# Reading an antibody interface against a BON domain

A glutamate sits where one helix of this target gives way to a loop, and several side chains of the starting antibody converge on it. The target is a BON domain-containing protein from a Caldilineaceae bacterium, and the binder is an Fv with a heavy chain (HC) and a light chain (LC).

Target sequence: MRWFGTNYADERLVIEAESALAEDVVLNDIGGLGVTSNKGIVSLIGTVNSERERNHAEDAVRNALQRASLKHEQIVNNLAIR

Starting Fv: VH: EVQLQQSGPELVQPGASVKISCKTSGYDFLSFSLHWVKQSHGKSLEWIGGILPLFGATSYKQSFKDKATLTVDKSSSTAYMELNSLTSEDSAVYYCATYKHEYWGQGTLVTVSA VL: DILLTQSPAILSVSPGERVSFSCRASQSAGHLFHWFQQRINGSPRLLIEYVSYLASGIPSRFSGSGSGTDFTLTINSVESEDIADYYCQQLYNTLFTFGSGTKLEIK

Predicted starting complex, target first:
């Protein structure tokens, strides 16, 4: 019998997160944005201008993933403040 | 069910202003951006701008920054677009649309009399 | 700004035929690229998101492909309800750009 583990749509998670950030009207310019996902762990890297922007970016991604009904394990927010 | 209901047609004179409403229901209005799109007679679609209702933050296409003003009323889940200094080139159908343009209003015809 | 040029402006085909819509971007701006359908007297309707992902409720006869500056929408067997205008769209740095549109006519 073949075992099927939990599958995450990592490619879709990345695209959806990128789209949410690209469309966001609060975020003026995210420097060096990188989004990756591995087994549902969605990681954000890059630079923003404030802690408020850093927190908003994570919320925008979380809201977008939930709206799209995309399962994920967590969002790891590694955005740095410049 | 997501629904966007726009205000009715407008016939206005050159130089006037008009304010179009977009009443929303069926989704989290505060947390997701709402967008406006112009469709000129013929068939062109042109993005005007978007607003995030929670903060009232806006983004505009450059050509519309002095033409359009986007606002919201949070308590009624309603978005507004005001167009100022109307000319015949502003005659078009105007749509509101949700985040990712997934759901659209029925459109509002604005006719600027020559 | 990115310019999206759709060709041809009008496609005329018979029911059951395979048809492809072309959209060319003036420069490469990524994969946040979408297709919309607009029937006569209707509002635009999302068909394809992110180049190739079918939107909810859209029939499987629709598909999308492409990369870089060249993108294609395909209907593998055209039906009469597919009579509409079709638009491509690109999202880049909060800016949405729509293509010029292609009208599909059924013979």
């Amino acid at each position: 019998m073949r075992w099927f583990g939990t599958n995450y749509a990592d490619e879709r998670l990345v695209i959806e997160a990128e789209s949410a950030l690209a469309e966001d009207v609060v975020l003026n310019d995210i420097g060096g944005l990188g989004v990756t996902s591995n087994k549902g762990i969605v990681s954000l890297i890059g630079t923003v201008n404030s802690e408020r922007e850093r927190n908003h970016a994570e919320d925008a991604v979380r809201n977008a993933l939930q709206r799209a009904s995309l399962k994920h394990e967590q969002i790891v927010n590694n955005l740095a403040i410049r | 069910e997501v629904q966007l209901q726009q205000s009715g047609p407008e016939l206005v004179q050159p130089g006037a202003s008009v304010k179009i409403s977009c009443k929303t229901s069926g989704y989290d209005f505060l947390s997701f951006s709402l967008h406006w799109v112009k469709q000129s007679h013929g068939k062109s679609l042109e993005w005007i701008g978007g607003i995030l209702p929670l903060f009232g933050a806006t983004s505009y296409k450059q050509s519309f920054k002095d033409k359009a003003t986007l606002t919201v009323d949070k308590s009624s889940s309603t978005a507004y677009m005001e167009l100022n200094s109307l000319t015949s080139e502003d005659s078009a159908v105007y749509y509101c649309a949700t985040y990712k343009h997934e759901y659209w209003g029925q459109g509002t015809l604005v006719t600027v009399s020559a | 700004d990115i310019l999206l040029t759709q060709s041809p402006a009008i496609l005329s085909v018979s029911p059951g035929e395979r048809v492809s819509f072309s959209c060319r971007a003036s420069q490469s701006a990524g994969h946040l690229f979408h297709w919309f359908q607009q029937r006569i007297n209707g509002s635009p309707r999302l068909l394809i998101e992110y180049v190739s992902y079918l939107a909810s409720g859209i029939p499987s006869r629709f598909s999308g492909s492409g990369s870089g500056t060249d993108f294609t929408l395909t209907i593998n067997s055209v039906e009469s309800e597919d009579i509409a205008d079709y638009y491509c769209q690109q999202l880049y740095n909060t800016l949405f750009t729509f293509g010029s549109g292609t009208k599909l006519e059924i013979k």

All structures and binding effects here are model predictions, and experiments might show something different. Numbering runs sequentially along each chain. Antibody residues are marked HC or LC, and all others belong to the target.

The glutamate is E23, which accepts hydrogen bonds from HC S33 and H35. Along the preceding helix, LC Y50 lies across R12, I15, E16 and S19, and salt bridges join LC E49 to R12 and HC K100 to E16. HC F32, Y99 and E102 meet R67 on another helix. Each variant is built on the working design, the best so far, and compared with it.

## 1. HC L52H

With HC L52H in place, the target is predicted to be engaged better than by the starting design. The leucine in CDR-H2 only grazes D24, V25, V26 and H56, whereas histidine rests against V26. HC A57 also reaches V26 and HC Y99 reaches A64, although HC S33 loses its bond to E23. The flat ring may seat the loop more snugly. This variant becomes the working design.

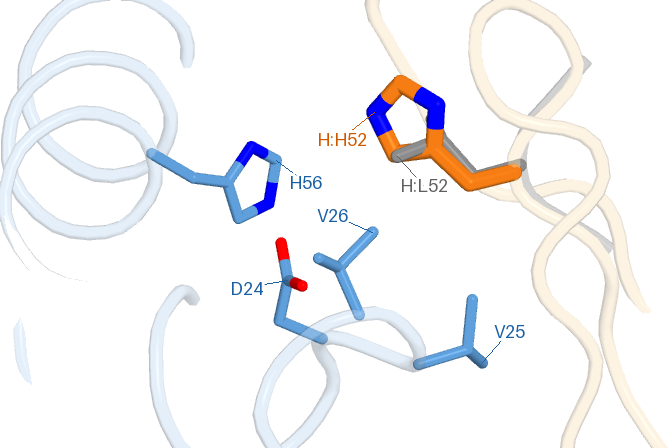
HC L52H beside target D24, V25, V26 and H56, with the old side chain in gray, the new one in orange and target residues in blue. Here and below, any dashes link polar atoms that lie close in one sampled model; the text counts only contacts that most of the models share.

## 2. HC H52L/Y99F

In the computational screen, HC H52L/Y99F is predicted to weaken binding greatly. The restored leucine still touches V26, but HC A57 no longer does. In CDR-H3, tyrosine spans A20, E23, A64 and R67, while phenylalanine keeps only R67. The hydroxyl may help position the ring among charged neighbors, though the two mutations share this result. Neither is kept.

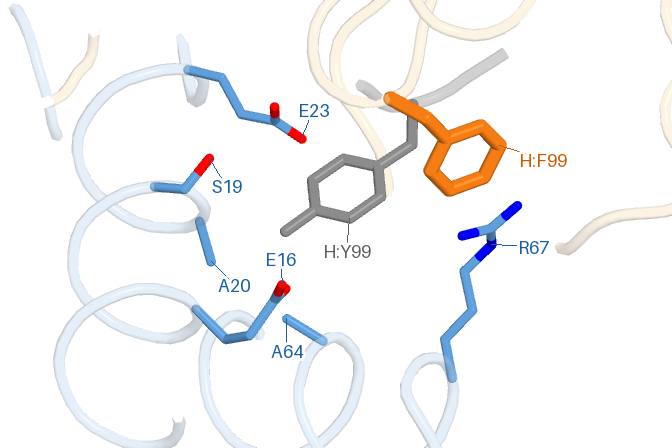
HC Y99F with target A20, E23, A64 and R67.

## 3. HC E102D and LC L32T

The bottom line on HC E102D and LC L32T is much poorer predicted binding. The shorter aspartate preserves the salt bridge to R67. In CDR-L1, threonine trades leucine's packing against I15 and S19 for a hydrogen bond to S19, and HC H35 and Y99 also lose some packing. A new polar bond may not repay the lost nonpolar contact. The working design stands.

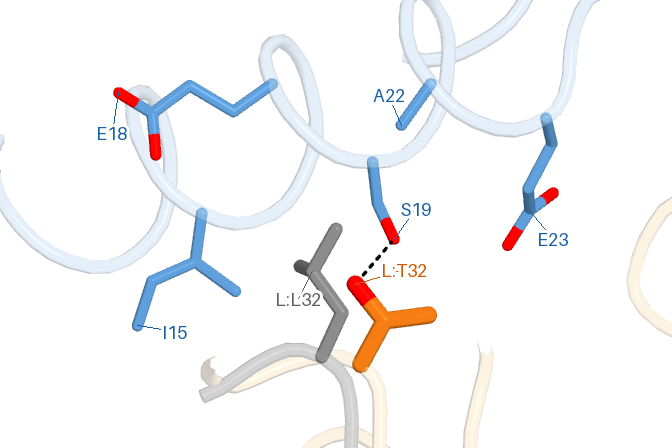
LC L32T near target I15, S19 and A22.

## 4. HC F32L/S59E and LC L32I/F96M

As a result of HC F32L/S59E and LC L32I/F96M, predicted affinity falls steeply. The variant cannot be placed reliably, so only the old contacts are informative. The mutations remove aromatic rings from N63 and R67 (HC F32) and from E23 (LC F96), put a charge beside nonpolar V25, and change the branching next to I15 and S19. Any of these could matter, and all are dropped.

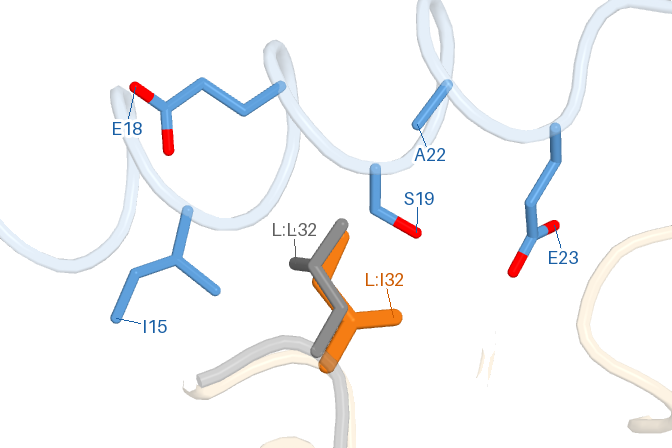
LC L32I with target I15, S19 and A22.

## 5. HC A57W and LC H31W

If the binder takes on HC A57W and LC H31W, its engagement is expected to be severely impaired. In the working design, the small alanine sits against V25 and V26, and the histidine just brushes I15. Tryptophan may be too bulky for one or both places, but there is no trustworthy model of the complex to confirm this. The pair is set aside.

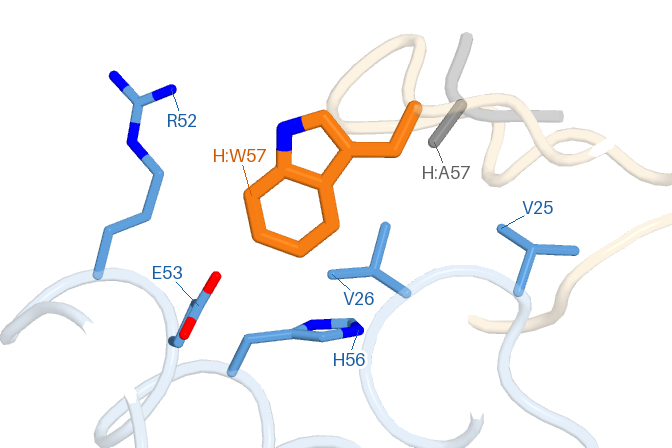
HC A57W beside target V25, V26 and H56.

## 6. LC T94S

LC T94S is predicted to be roughly binding-neutral. The threonine in CDR-L3 makes only glancing contact with A22 and D24. Serine hydrogen-bonds to N28, and HC H52 picks up V25, but the added contacts bring no clear benefit. An exposed hydrogen bond often just replaces one with water. Threonine stays.

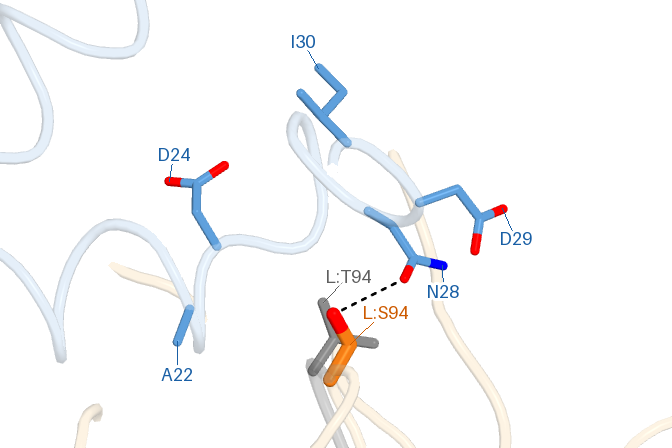
LC T94S near target A22, D24 and N28.

## 7. HC S31D/S33H

With HC S31D/S33H in place, the model has the target engaged better than by the working design. Both CDR-H1 serines lie at the edge of contact. Aspartate now leans on N63, while histidine lies along E23, D24 and V25 and hydrogen-bonds to the V25 backbone. LC T94 also reaches V25, although HC A57 and Y99 give up some contact. The larger side chains plausibly fill space the serines left open, and both are carried forward.

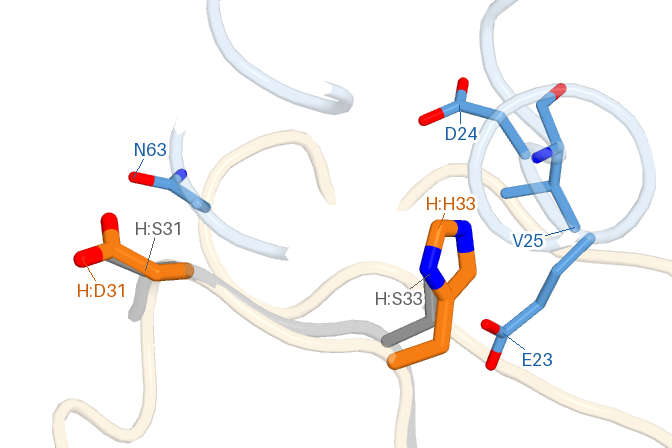
HC S31D/S33H with target E23, D24, V25 and N63.

## 8. HC H33W and LC E49Q/Y50F/T94Y

The screen predicts that HC H33W and LC E49Q/Y50F/T94Y weaken binding drastically, and no dependable binding mode emerges. Glutamine gives up the charge that pairs with R12, and phenylalanine lacks the hydroxyl for bonding to E16 and S19. Meanwhile, larger rings arrive at both positions flanking V25. Lost polar partners and crowding are both possible causes. None of the mutations is retained.

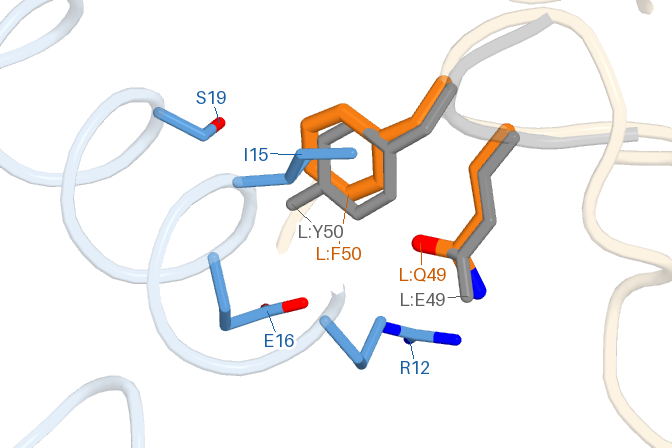
LC E49Q/Y50F laid onto the earlier design's pose, with target R12, I15, E16 and S19.

## 9. HC F55N/A57V/T58L and LC T94H

For HC F55N/A57V/T58L and LC T94H, the bottom line is far poorer computed binding. Asparagine bonds to the V25 backbone but gives up phenylalanine's packing against V26 and H56, while the new valine and leucine hardly reach the target. LC H94 bonds to the backbone of A22 and L27. However, the antibody shifts, and HC D31 and F32 leave N63. The new bonds seem to come at the expense of the overall fit, and the working design is unchanged.

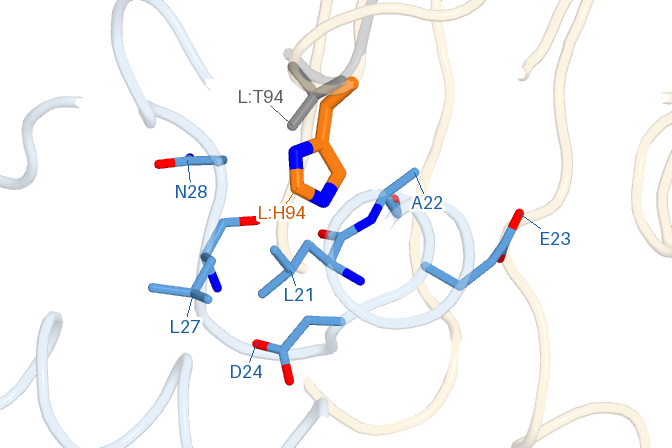
LC T94H, with the old binder laid onto the new pose, near target A22, L27 and N28.

## 10. HC D28T/L34V/H52L and LC T94K

As a result of HC D28T/L34V/H52L and LC T94K, predicted affinity is gained. HC positions 28 and 34 have no consistent target contact before or after, and leucine at HC 52 again only skims the loop.

The conspicuous change is the lysine. It keeps threonine's backbone bond to A22, stretches along D24 and V25, and hydrogen-bonds to the backbone of L21, A22 and L27. Carbonyls exposed at the end of a helix suit a positive amine, which offers a plausible explanation, although lysine is not tested alone. All four mutations enter the working design.

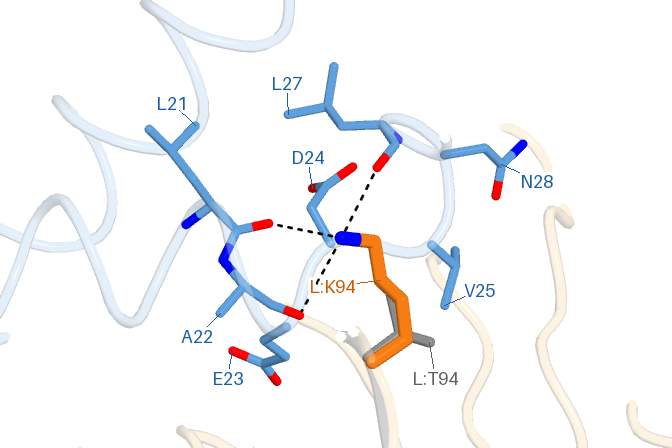
LC T94K among target L21, A22, D24, V25 and L27.

## 11. HC H35R/S59A and LC K94G/F96M

Should the binder take on HC H35R/S59A and LC K94G/F96M, modelled engagement will likely be badly impaired. Its position on the target becomes uncertain. Glycine removes the entire lysine side chain, alanine trims the residue beside V25, and E23 loses both HC H35 and LC F96. Arginine complements E23 in charge, but may be too long for the histidine's place. The variant is discarded.

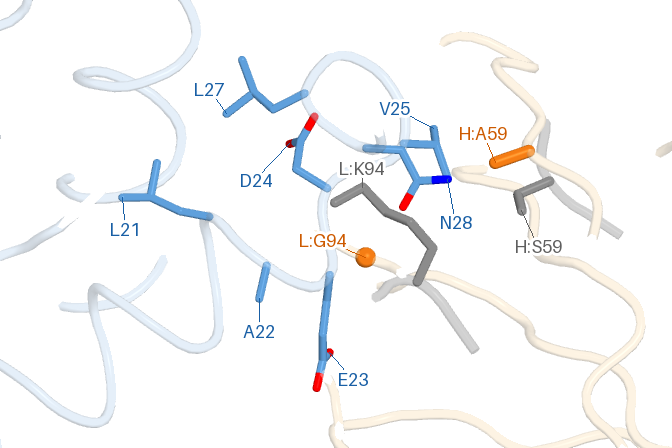
LC K94G and HC S59A with target A22, D24, V25 and L27.

## 12. HC T28D/H33D/Y99F and LC K94S

HC T28D/H33D/Y99F with LC K94S is a large predicted loss for binding. HC 28 remains out of steady contact, and HC F99 keeps R67. HC D33 preserves the V25 backbone bond but brings a negative charge close to D24, and HC H35 loses E23. LC S94 turns to N28, abandoning lysine's network. Both repulsion and lost bonds may contribute, so nothing here is carried forward.

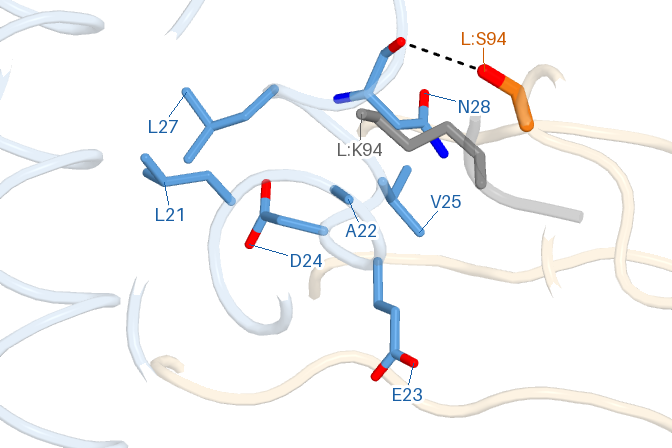
LC K94S near target L21, A22, L27 and N28.

## 13. LC Y53R

With LC Y53R in place, the target is predicted to be engaged about as well as by the working design. Arginine in CDR-L2 lies against R12 as tyrosine does, despite the like charges. LC L32 gains I15, while LC Y50 loses R12 and LC K94 loses L21. Arginines can stack, and nearby LC E49 may soften the repulsion. Tyrosine is kept.

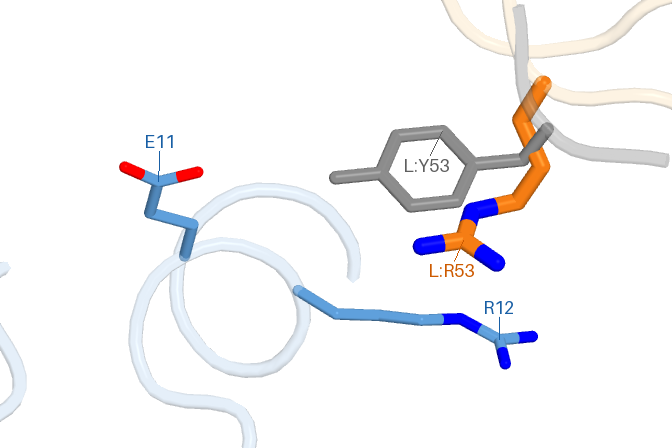
LC Y53R beside target E11 and R12.

## 14. LC Y50E/K94N

In the screen, LC Y50E/K94N is predicted to weaken binding sharply. The antibody adopts a different pose, in which glutamate forms a salt bridge with R52 and tyrosine's broad contact from R12 to S19 is gone. Asparagine bonds to the backbone of E23 and V25 in place of lysine's partners. An acid would be a poor neighbor for E16, which may help explain the move. The working design remains.

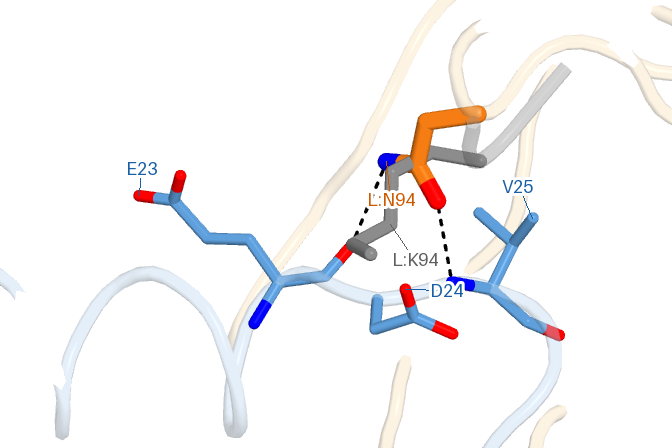
LC K94N, with the old binder laid onto the new pose, beside target E23, D24 and V25.

## 15. HC H33N and LC K94S

The bottom line on HC H33N and LC K94S is much weaker modelled binding. Asparagine bonds to the E23 backbone but lacks histidine's packing along E23 to V25. Serine bonds to the A22 backbone and touches N28, without reaching L21 or L27. The salt bridge from HC E102 to R67 also disappears. These smaller side chains probably hold the loop less fully, and neither is adopted.

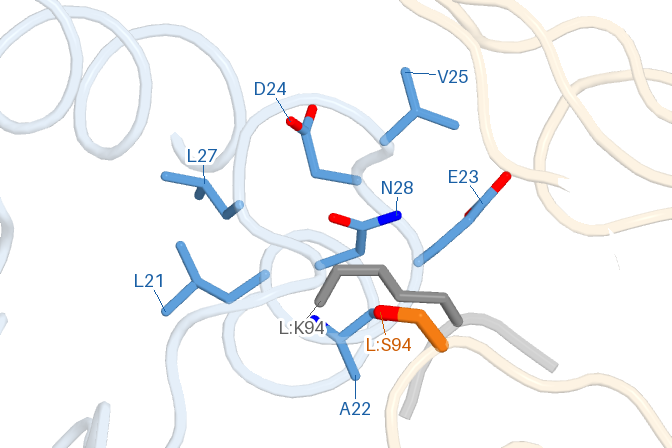
LC K94S with target L21, A22, L27 and N28.

## 16. LC L91N/K94H

As a result of LC L91N/K94H, a great deal of predicted affinity is lost. Leucine sits against A22 and E23, which asparagine scarcely reaches. Histidine contacts A22 and bonds to its backbone, but misses lysine's other partners. HC K100 gains contact with E23, apparently too little to offset the looser hold on the helix end. The working design is retained.

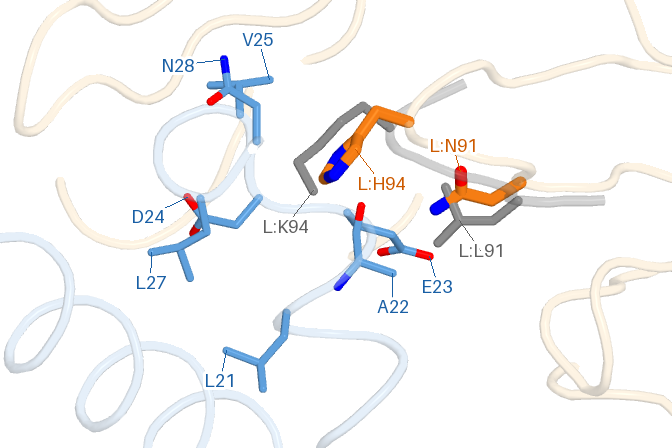
LC L91N/K94H near target L21, A22, E23 and L27.

## What this target wants from a binder

The best design overall is variant 10, which carries HC D28T/S31D/S33H/L34V and LC T94K, with HC 52 back at leucine. It is predicted to bind far better than the starting design, and its interface is modelled with confidence.

Final Fv: VH: EVQLQQSGPELVQPGASVKISCKTSGYTFLDFHVHWVKQSHGKSLEWIGGILPLFGATSYKQSFKDKATLTVDKSSSTAYMELNSLTSEDSAVYYCATYKHEYWGQGTLVTVSA VL: DILLTQSPAILSVSPGERVSFSCRASQSAGHLFHWFQQRINGSPRLLIEYVSYLASGIPSRFSGSGSGTDFTLTINSVESEDIADYYCQQLYNKLFTFGSGTKLEIK

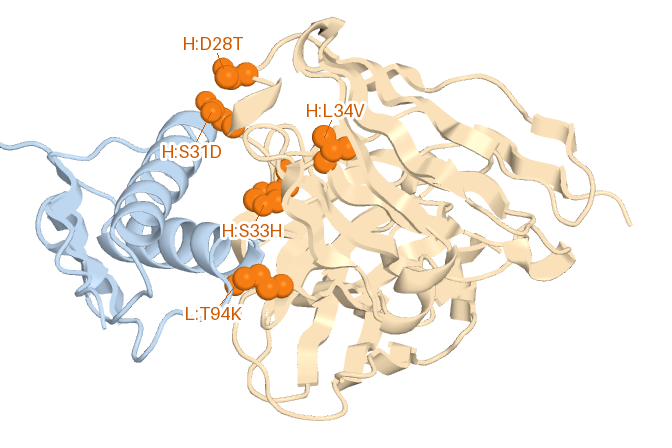
The whole final complex, with the target in pale blue, the binder in pale orange and side chains that differ from the start as orange spheres.

The predictions favor a close hold on the turn from helix to loop. HC H35 hydrogen-bonds to E23, LC L91 and F96 give it nonpolar walls, and HC H33 supplies a compact ring that also bonds to the V25 backbone. LC 94 appears to want a long, positive side chain able to reach the backbone of L21, A22 and L27.

Around that center, the favored design keeps LC Y50 and L32 on the helix near S19, HC F55 against V26 and H56, and HC F32 and Y99 against R67. Opposite charges meet R12, E16 and R67 through LC E49, HC K100 and HC E102. There is some latitude at LC 53, which accepts tyrosine or arginine, and at HC 52, where both histidine and leucine appear in improved designs.

The predictions argue against placing acids beside D24 or E16, adding bulky rings next to V25, removing the hydroxyl from HC Y99 or LC Y50, and trading broad packing for an isolated hydrogen bond. These cautions come from combined mutations, so they are less certain for any single position.